Scientist: The target is a DUF882 domain-containing protein from Undibacterium, possibly just one domain of it: MYKPPANLDTSTVPSPRRDFLAKSFAVAAGLILPATVGAANVAAGQLFRPDYYYPEKSGEGRILRRIYLTREASKWHAAERADFLLWGKDGRIDAEGYKRLCWFLRDVRSSRVVQVDMRLAALITAVQSHFWFNQGIHGYYHLTSGYRSWVTNDQTEGAAADSGHVYAGAADGWLDGVSVEDLAGAALSLRAGGVGLYKKRGFVHTDVVGKPNLWKA

The starting design is a minibinder of 91 residues: MIDFLPFGGQQHIFNNVIDAVVSKYENGEEIVKKFLKKQPDEDLKEFKKAVKKYSEDEEKKKELKKFMVEILGLSEEEFKKVISLMKKIKK

Co-folded model of the target and the binder:
């Protein structure tokens, strides 16, 4: 009995995070300009706005229902690649897909699986969908960091003690065929949370727990 | 299809409790306490309401167990420990 992000569970009183989730999913669902205009507006240091609007593609036609994830091997885990159905035709999250998402984004140092923030699920889907439908880039999202337990976060160089990764509301990664500047611009345009551009290290931090902000490292 | 997520809006508190239990760190409860001091009062209030809801309704408790065991992969022992710790936070 899980609900799409647009309708909050009535068992919990609304909070700023719930309001942000509904806004984030609505943006992901549908406001896209023609590809030629969008290409002109998507670059590092440029606004990801105006979003592409195809009235005939509002919500239903412009969001991937599958998510495409990969991560390279490390000393804690083997290389992993998965793509799976995450969103039903009605915009509700698929139970088996969500289970696989939570596992994929687990703290790999401890193998700890937790409840991934649904707004993060929507964020990753939205950035993949943007490049997929507007630029024809059909790549995998390369996850370098997902959920971090408090211990893992304390052991991660440069991590803040209350980072979005501890909330299971942040992901570090990059997208096949997309520059990190363009990925950061796309994420920032969603106004979902903080965006960190790590150009030299080759990844983007995105989260749904902080205020919309961009930092360059 | 998932029709609800337990603790939607406060999943970060729920996840921190899970981590404290499953990681078996000797300072798990202290880590949770420290984390909770950083949370907005409204988030804590809503979390406590959700804990009460899932504690007092047997059908909702079964739904929560199913989610924690089947989706998140917790053992039944881990589930019981998480529930116990969450009830302590309610007080």
């Amino acid at each position: 009995m899980y609900k799409p992000p647009a309708n909050l569970d009535t068992s919990t009183v609304p909070s700023p995070r719930r309001d942000f989730l509904a806004k984030s999913f609505a943006v992901a669902a549908g406001l896209i300009l023609p590809a030629t205009v969008g290409a002109a507006n998507v670059a590092a240091g440029q606004l990801f706005r105006p979003d592409y609007y195809y009235p005939e593609k509002s919500g239903e036609g412009r969001i991937l229902r599958r998510i495409y994830l990969t991560r390279e091997a490390s000393k804690w885990h083997a290389a992993e690649r998965a793509d799976f159905l995450l969103w039903g035709k009605d915009g509700r999250i698929d139970a088996e897909g969500y289970k696989r998402l939570c596992w994929f984004l687990r703290d790999v140092r401890s193998s700890r699986v937790v409840q991934v923030d649904m707004r993060l699920a929507a964020l990753i889907t939205a950035v993949q969908s943007h490049f997929w439908f507007n630029q024809g880039i059909h790549g995998y999202y390369h996850l370098t960091s997902g959920y971090r337990s408090w211990v893992t976060n304390d052991q991660t160089e440069g991590a803040a003690a209350d980072s979005g990764h501890v909330y299971a509301g942040a992901a570090d990664g990059w997208l096949d065929g997309v520059s990190v500047e363009d990925l950061a611009g796309a994420a920032l345009s969603l106004r979902a949370g903080g965006v960190g551009l790590y150009k030299k290290r080759g990844f983007v931090h995105t989260d749904v727990v902080g205020k919309p902000n961009l930092w360059k490292a | 299809m998932i029709d609800f997520l337990p603790f939607g809006g406060q999943q970060h508190i729920f996840n921190n409790v899970i981590d404290a239990v499953v990681s078996k760190y000797e300072n798990g409860e202290e880590i949770v306490k420290k984390f909770l001091k950083k949370q907005p009062d409204e988030d804590l209030k809503e979390f406590k309401k959700a804990v009460k809801k899932y504690s007092e309704d047997e059908e909702k408790k079964k739904e929560l167990k199913k989610f924690m065991v089947e989706i998140l992969g917790l053992s039944e022992e881990e589930f019981k420990k998480v529930i116990s710790l969450m009830k302590k936070i309610k007080k």

How does it sit on the target?

Colleague: All structures and binding outcomes here are computed, not measured. The binder's opening loop lays I2 against the target's I93, A95 and Y98, while L5 and the fourth helix's F67 and I71 also gather around Y98. The first helix is the polar side of the interface: its Q11, N15 and D19 pair with the target's D117, Q115 and R112, respectively. From the second helix, I31 and F35 rest on the target's W150.

Scientist: What happens with Q to P at position 11 of the binder, together with V to L at position 22?

Colleague: That variant is predicted to bind far more weakly than the start, with no reliable placement on the target. Both positions lie in the first helix, where Q11 hydrogen bonds to the target's D117 and V22 leans on its R112. Proline cannot donate that bond and tends to disrupt helices, but this pair alone cannot assign the blame.

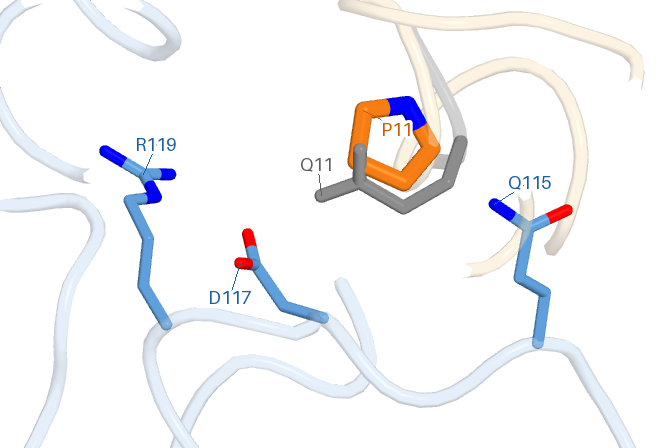
Q to P at position 11, overlaid on the earlier pose, with the old side chain gray, the new one orange, and target residues Q115, D117 and R119 blue. Here and below, any dashes link polar atoms that lie close in one sampled model; some don't hold up in repeat predictions, and the text doesn't count them.

Scientist: How about S to Q at position 23 with E to S at position 70?

Colleague: Predicted affinity falls relative to the start. The binder's S23, in a loop, hydrogen bonds to the target's R112, and E70, in the fourth helix, bonds through its backbone to the target's K99. Glutamine may be too long to reproduce serine's bond, and serine may support the helix less well, but the variant's pose is too uncertain to tell.

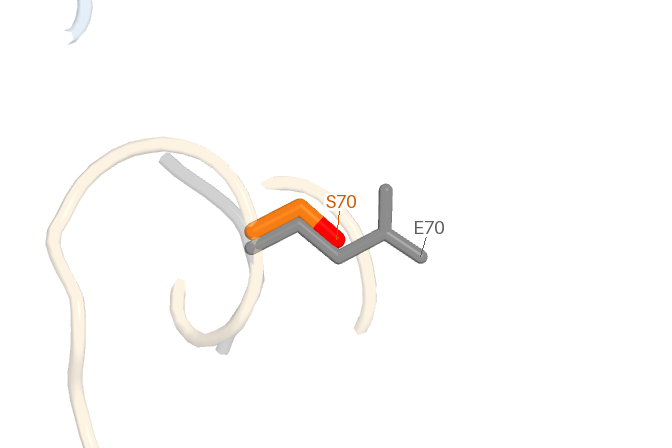
E to S at position 70, overlaid on the earlier pose, with no target residue near enough to draw.

Scientist: And I to K at position 31?

Colleague: A large predicted loss against the start. I31 sits in the second helix against the target's W150, and with lysine there is no dependable docking. A likely reason is that the broad tryptophan ring is better served by isoleucine's compact, branched shape than by a long, flexible chain with a charged tip.

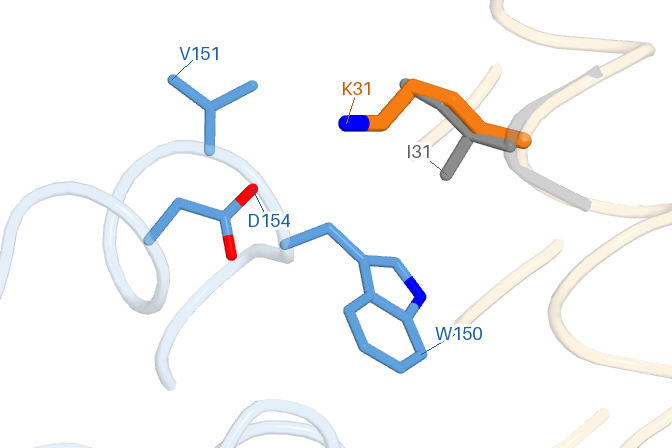
I to K at position 31, overlaid on the earlier pose beside target residues W150, V151 and D154.

Scientist: What does I to L at position 2 do?

Colleague: On the starting design, it is expected to hurt badly. I2 nestles against the target's I93, A95 and Y98, whereas the leucine variant finds no convincing pose. The two side chains share size and hydrophobicity and differ in branching, so the contacts do not explain a loss this large.

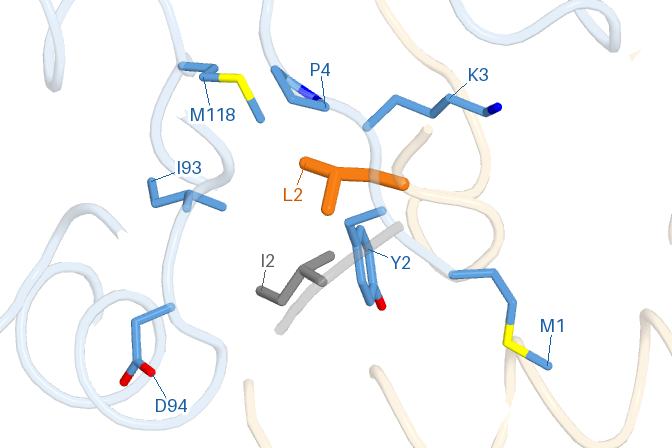
I to L at position 2, overlaid on the earlier pose, with target residues including I93, D94 and M118.

Scientist: Take I to M at position 31 with F to Y at position 67.

Colleague: The pair greatly underperforms the start in silico, and its placement is uncertain. Methionine puts a more flexible chain where I31 meets the target's W150. Tyrosine adds a hydroxyl where F67 fits against the target's Y98 and Q115, and burying a hydroxyl without a partner is costly. Either replacement could be responsible.

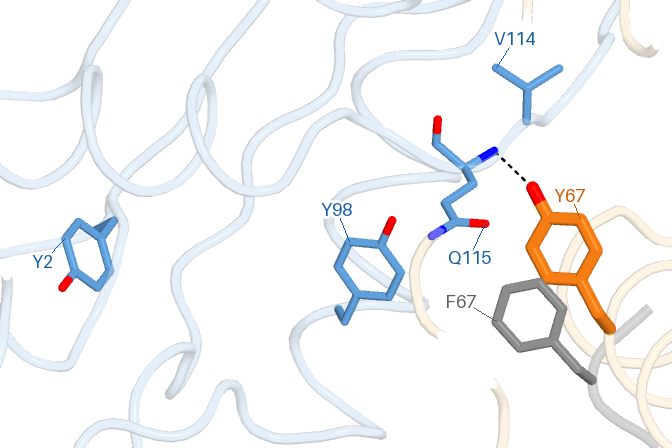
F to Y at position 67, with target residues Y2, Y98, V114 and Q115.

Scientist: What about I to R at position 2 plus E to K at position 63?

Colleague: Predicted affinity falls far below that of the start, and no trustworthy pose emerges. E63, in the fourth helix, has no lasting contact with the target, while I2 occupies the hydrophobic patch around the target's Y98. A charged arginine there is the more obvious suspect, although the charge reversal at 63 cannot be cleared.

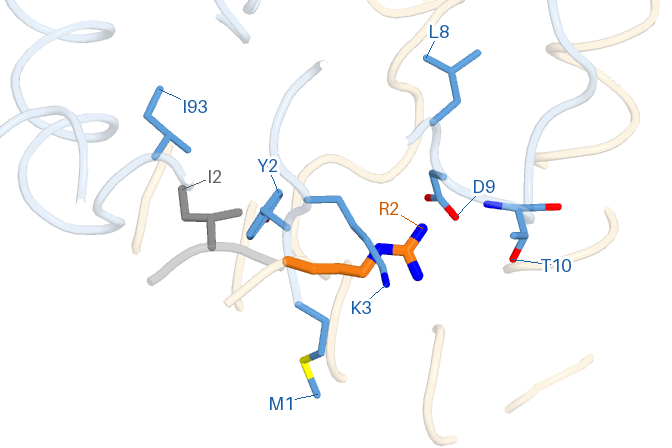
I to R at position 2, overlaid on the earlier pose, with target residues including Y2, D9 and I93.

Scientist: And V to L at position 22 by itself?

Colleague: It is predicted to bind far more weakly than the start. Valine touches the target's R112, but the leucine variant cannot be placed reliably, so the contacts offer no explanation. It does show that the earlier loss need not have come from the proline alone.

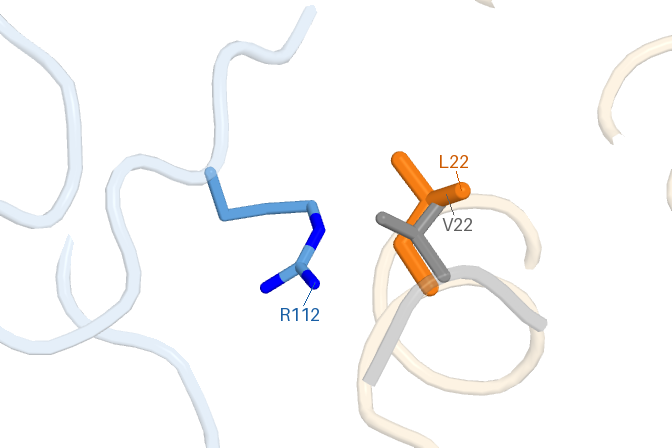
V to L at position 22, overlaid on the earlier pose next to target residue R112.

Scientist: What comes of Q to R at position 11 with Y to E at position 25?

Colleague: A predicted gain, making this the best design so far, and both replacements carry forward. R11 keeps glutamine's contacts with the target's Q115 and D117, forms a salt bridge with D117 and hydrogen bonds to the backbone of the target's Y167. It does come close to the target's R119, a like charge. In the loop, E25 only grazes the target's V151, which Y25 rested against. The pose also shifts, bringing the binder's L5 onto the target's I93 and its L72 onto the target's C102. The salt bridge is a plausible cause, but neither replacement is isolated.

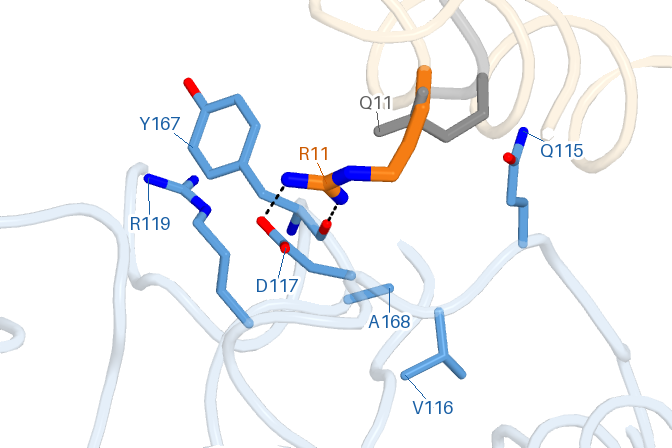
Q to R at position 11, with target residues including Q115, D117, R119 and Y167.

Scientist: From there, what about D to Q at position 19 and F to L at position 35?

Colleague: Together they are expected to hurt greatly, and the binder has no clear pose. D19 forms a salt bridge with the target's R112 and touches its S149, while F35 lies against the target's W150 and Y167. Glutamine removes the charge and leucine removes the aromatic ring, so either or both may matter.

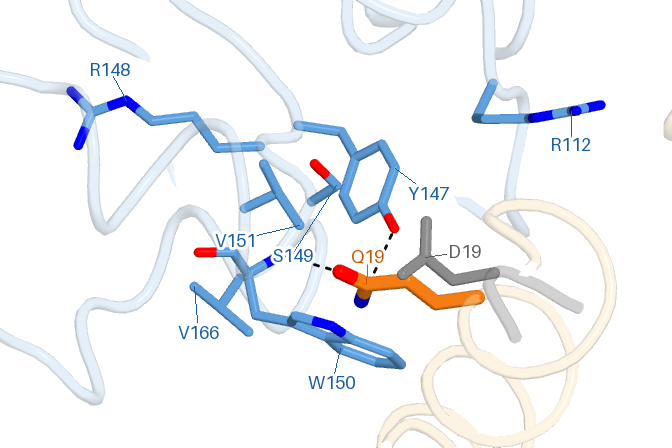
D to Q at position 19, with target residues including R112, Y147, S149 and W150.

Scientist: How does P to N at position 6 fare?

Colleague: It underperforms the best design so far by a wide margin in silico. P6, in the opening loop, hydrogen bonds through its backbone to the target's Q115. Asparagine could in principle do the same, yet the variant has no reliable placement. Proline's ring may be holding the loop in a shape that fits.

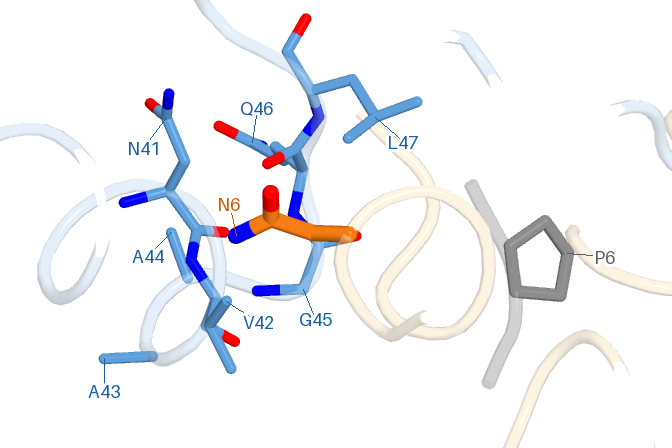
P to N at position 6, overlaid on the earlier pose, with target residues N41 through L47.

Scientist: What does I to L at position 2 do now that R11 and E25 are present?

Colleague: Here predicted affinity rises, and L2 joins the best design so far. Leucine keeps isoleucine's contacts with the target's I93, A95 and Y98, including the backbone-to-backbone hydrogen bond with I93. It also reaches the target's L47 and bonds through its backbone to R92. Since this same replacement is a large predicted loss on the start, the shifted pose may be what lets its different branching fit.

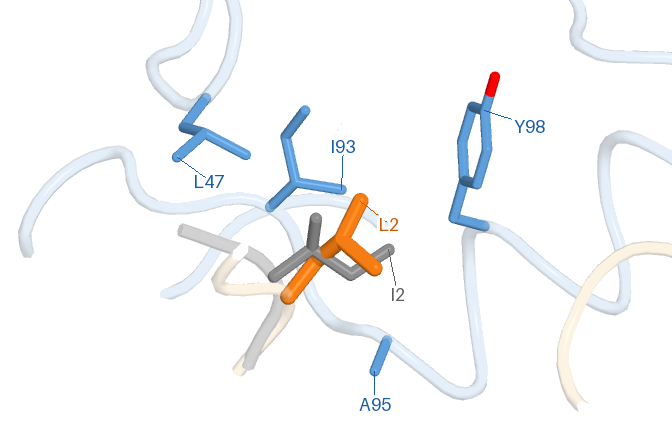
I to L at position 2, with target residues L47, I93, A95 and Y98.

Scientist: And R to P at position 11?

Colleague: A large predicted loss. Proline still touches the target's Q115 and D117, but the salt bridge is gone. The pose moves, and although the binder's F4 picks up the target's I93 and Y98, L2 loses both its packing and its backbone bond with I93. Mere contact at position 11 seems insufficient: it probably needs a polar partner for D117, an undistorted helix, or both.

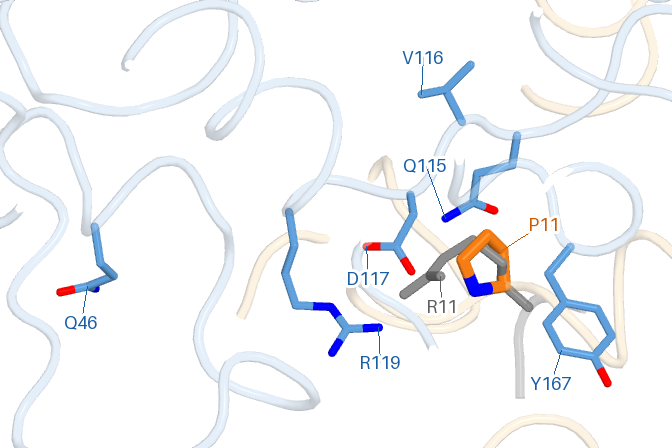
R to P at position 11, with target residues including Q115, D117 and R119.

Scientist: What about K to E at position 53?

Colleague: Predicted affinity is essentially unchanged, so K53 stays. This position is in the third helix, and neither side chain has a persistent contact with the target, which probably explains the tolerance. The pose does shift, and the binder's V22 loses a backbone bond to the target's R112, at no evident cost.

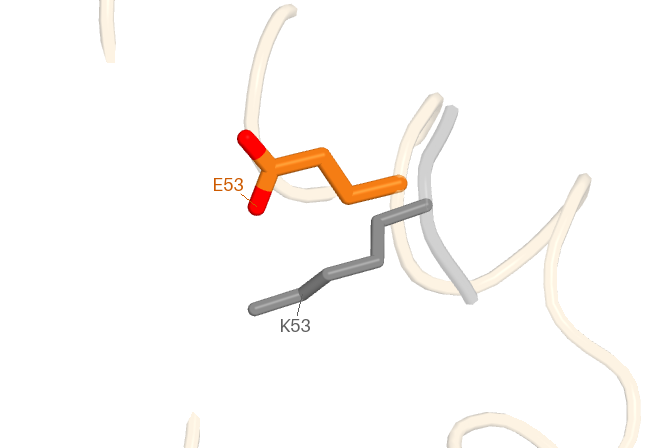
K to E at position 53, with no target residue near enough to draw.

Scientist: Suppose D to E at position 19 accompanies K to E at position 53.

Colleague: That variant is predicted to bind more weakly, and neither replacement is kept. In the best design so far, D19 touches the target's S149 and hydrogen bonds to W150. E19 keeps S149 but trades the W150 bond for a salt bridge with the target's R112 and a hydrogen bond to Y147, as the pose shifts. Because the change at 53 is neutral alone, glutamate at 19 is the likelier cause. Its contacts look favorable and do not explain the loss, though its extra length may fit less well.

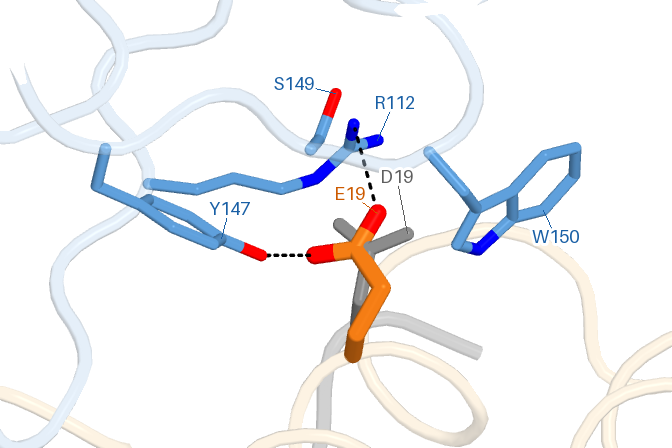
D to E at position 19, with target residues R112, Y147, S149 and W150.

Scientist: How does V to L at position 22 fare alongside L2, R11 and E25?

Colleague: It is predicted to bind more tightly, and L22 is carried forward. Both valine and leucine lie against the target's R112 and hydrogen bond to it through the backbone, so no new partner accounts for the gain. Leucine may cover more of arginine's hydrocarbon stem in this pose. Any such benefit depends on context, given the large predicted loss on the start.

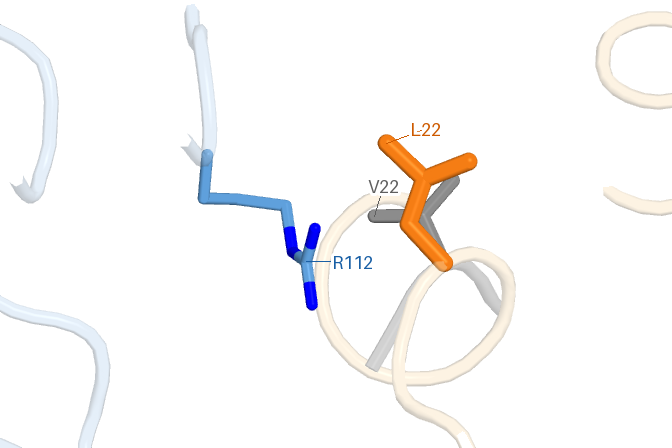
V to L at position 22, with target residue R112.

Scientist: What happens with P to L at position 6?

Colleague: Predicted affinity falls steeply. Leucine retains the backbone bond to the target's Q115, but the binder shifts. Its L5 and R11 gain contacts, while L2 loses its backbone bond with the target's I93, L5 leaves the target's L47, and D19 no longer rests against the target's R112. As with asparagine, this suggests that proline's value lies in shaping the loop.

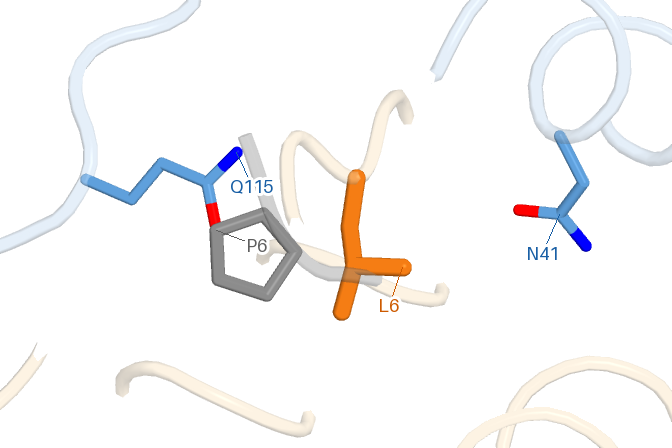
P to L at position 6, with the old binder overlaid on the new pose near target residues N41 and Q115.

Scientist: And F to W at position 14?

Colleague: It is expected to hurt a great deal. F14, in the first helix, only brushes the target's Q115, and tryptophan makes no stable contact with the target. The binder's F7 and R11 gain contacts, but P6 loses its bond to Q115, N15 stops packing against it, and L5 leaves the target's L47. The larger ring may disturb how neighboring binder residues are presented.

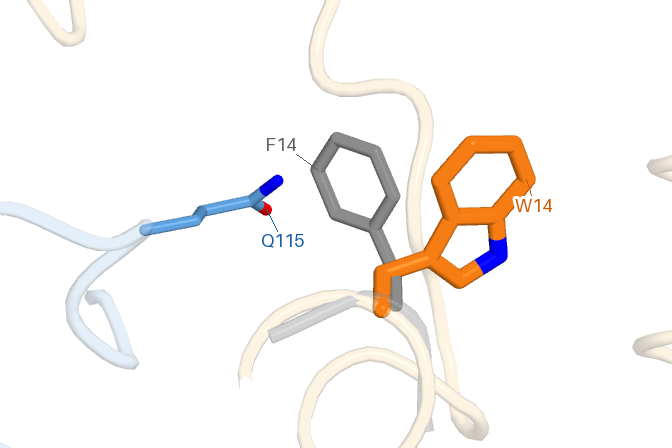
F to W at position 14, with target residue Q115.

Scientist: Which design is best overall?

Colleague: The one with I to L at position 2, Q to R at position 11, V to L at position 22 and Y to E at position 25. It far outperforms the start in silico, and its interface is predicted with confidence. Its sequence is: MLDFLPFGGQRHIFNNVIDAVLSKEENGEEIVKKFLKKQPDEDLKEFKKAVKKYSEDEEKKKELKKFMVEILGLSEEEFKKVISLMKKIKK

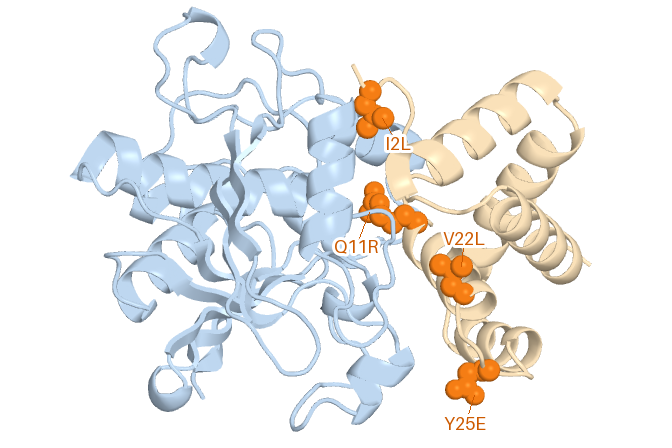
The whole final complex, with the target pale blue, the binder pale orange, and side chains that differ from the start as orange spheres.

Scientist: So what does this target want from a binder?

Colleague: The predictions favor hydrophobic side chains on two patches. The binder's L2, L5, F67 and I71 surround the target's Y98, while I31 and F35, joined by K34, cover the target's W150. Along the first helix they favor matched polar groups: arginine at 11 for the target's D117, asparagine at 15 for the backbone of Q115, and the short, acidic aspartate at 19 near R112 and S149. Some of these, including L5, N15 and I71, are supported only by their modelled contacts.

They also favor keeping proline at 6 and phenylalanine at 14, which seem to support the interface indirectly. They disfavor proline at 11, lysine at 31, tryptophan at 14 and, less certainly, longer side chains at 19 or a charge at 2. Leucine at 2 and at 22 is favored only in designs that already carry other replacements, so even a conservative change is best judged in the design that will hold it.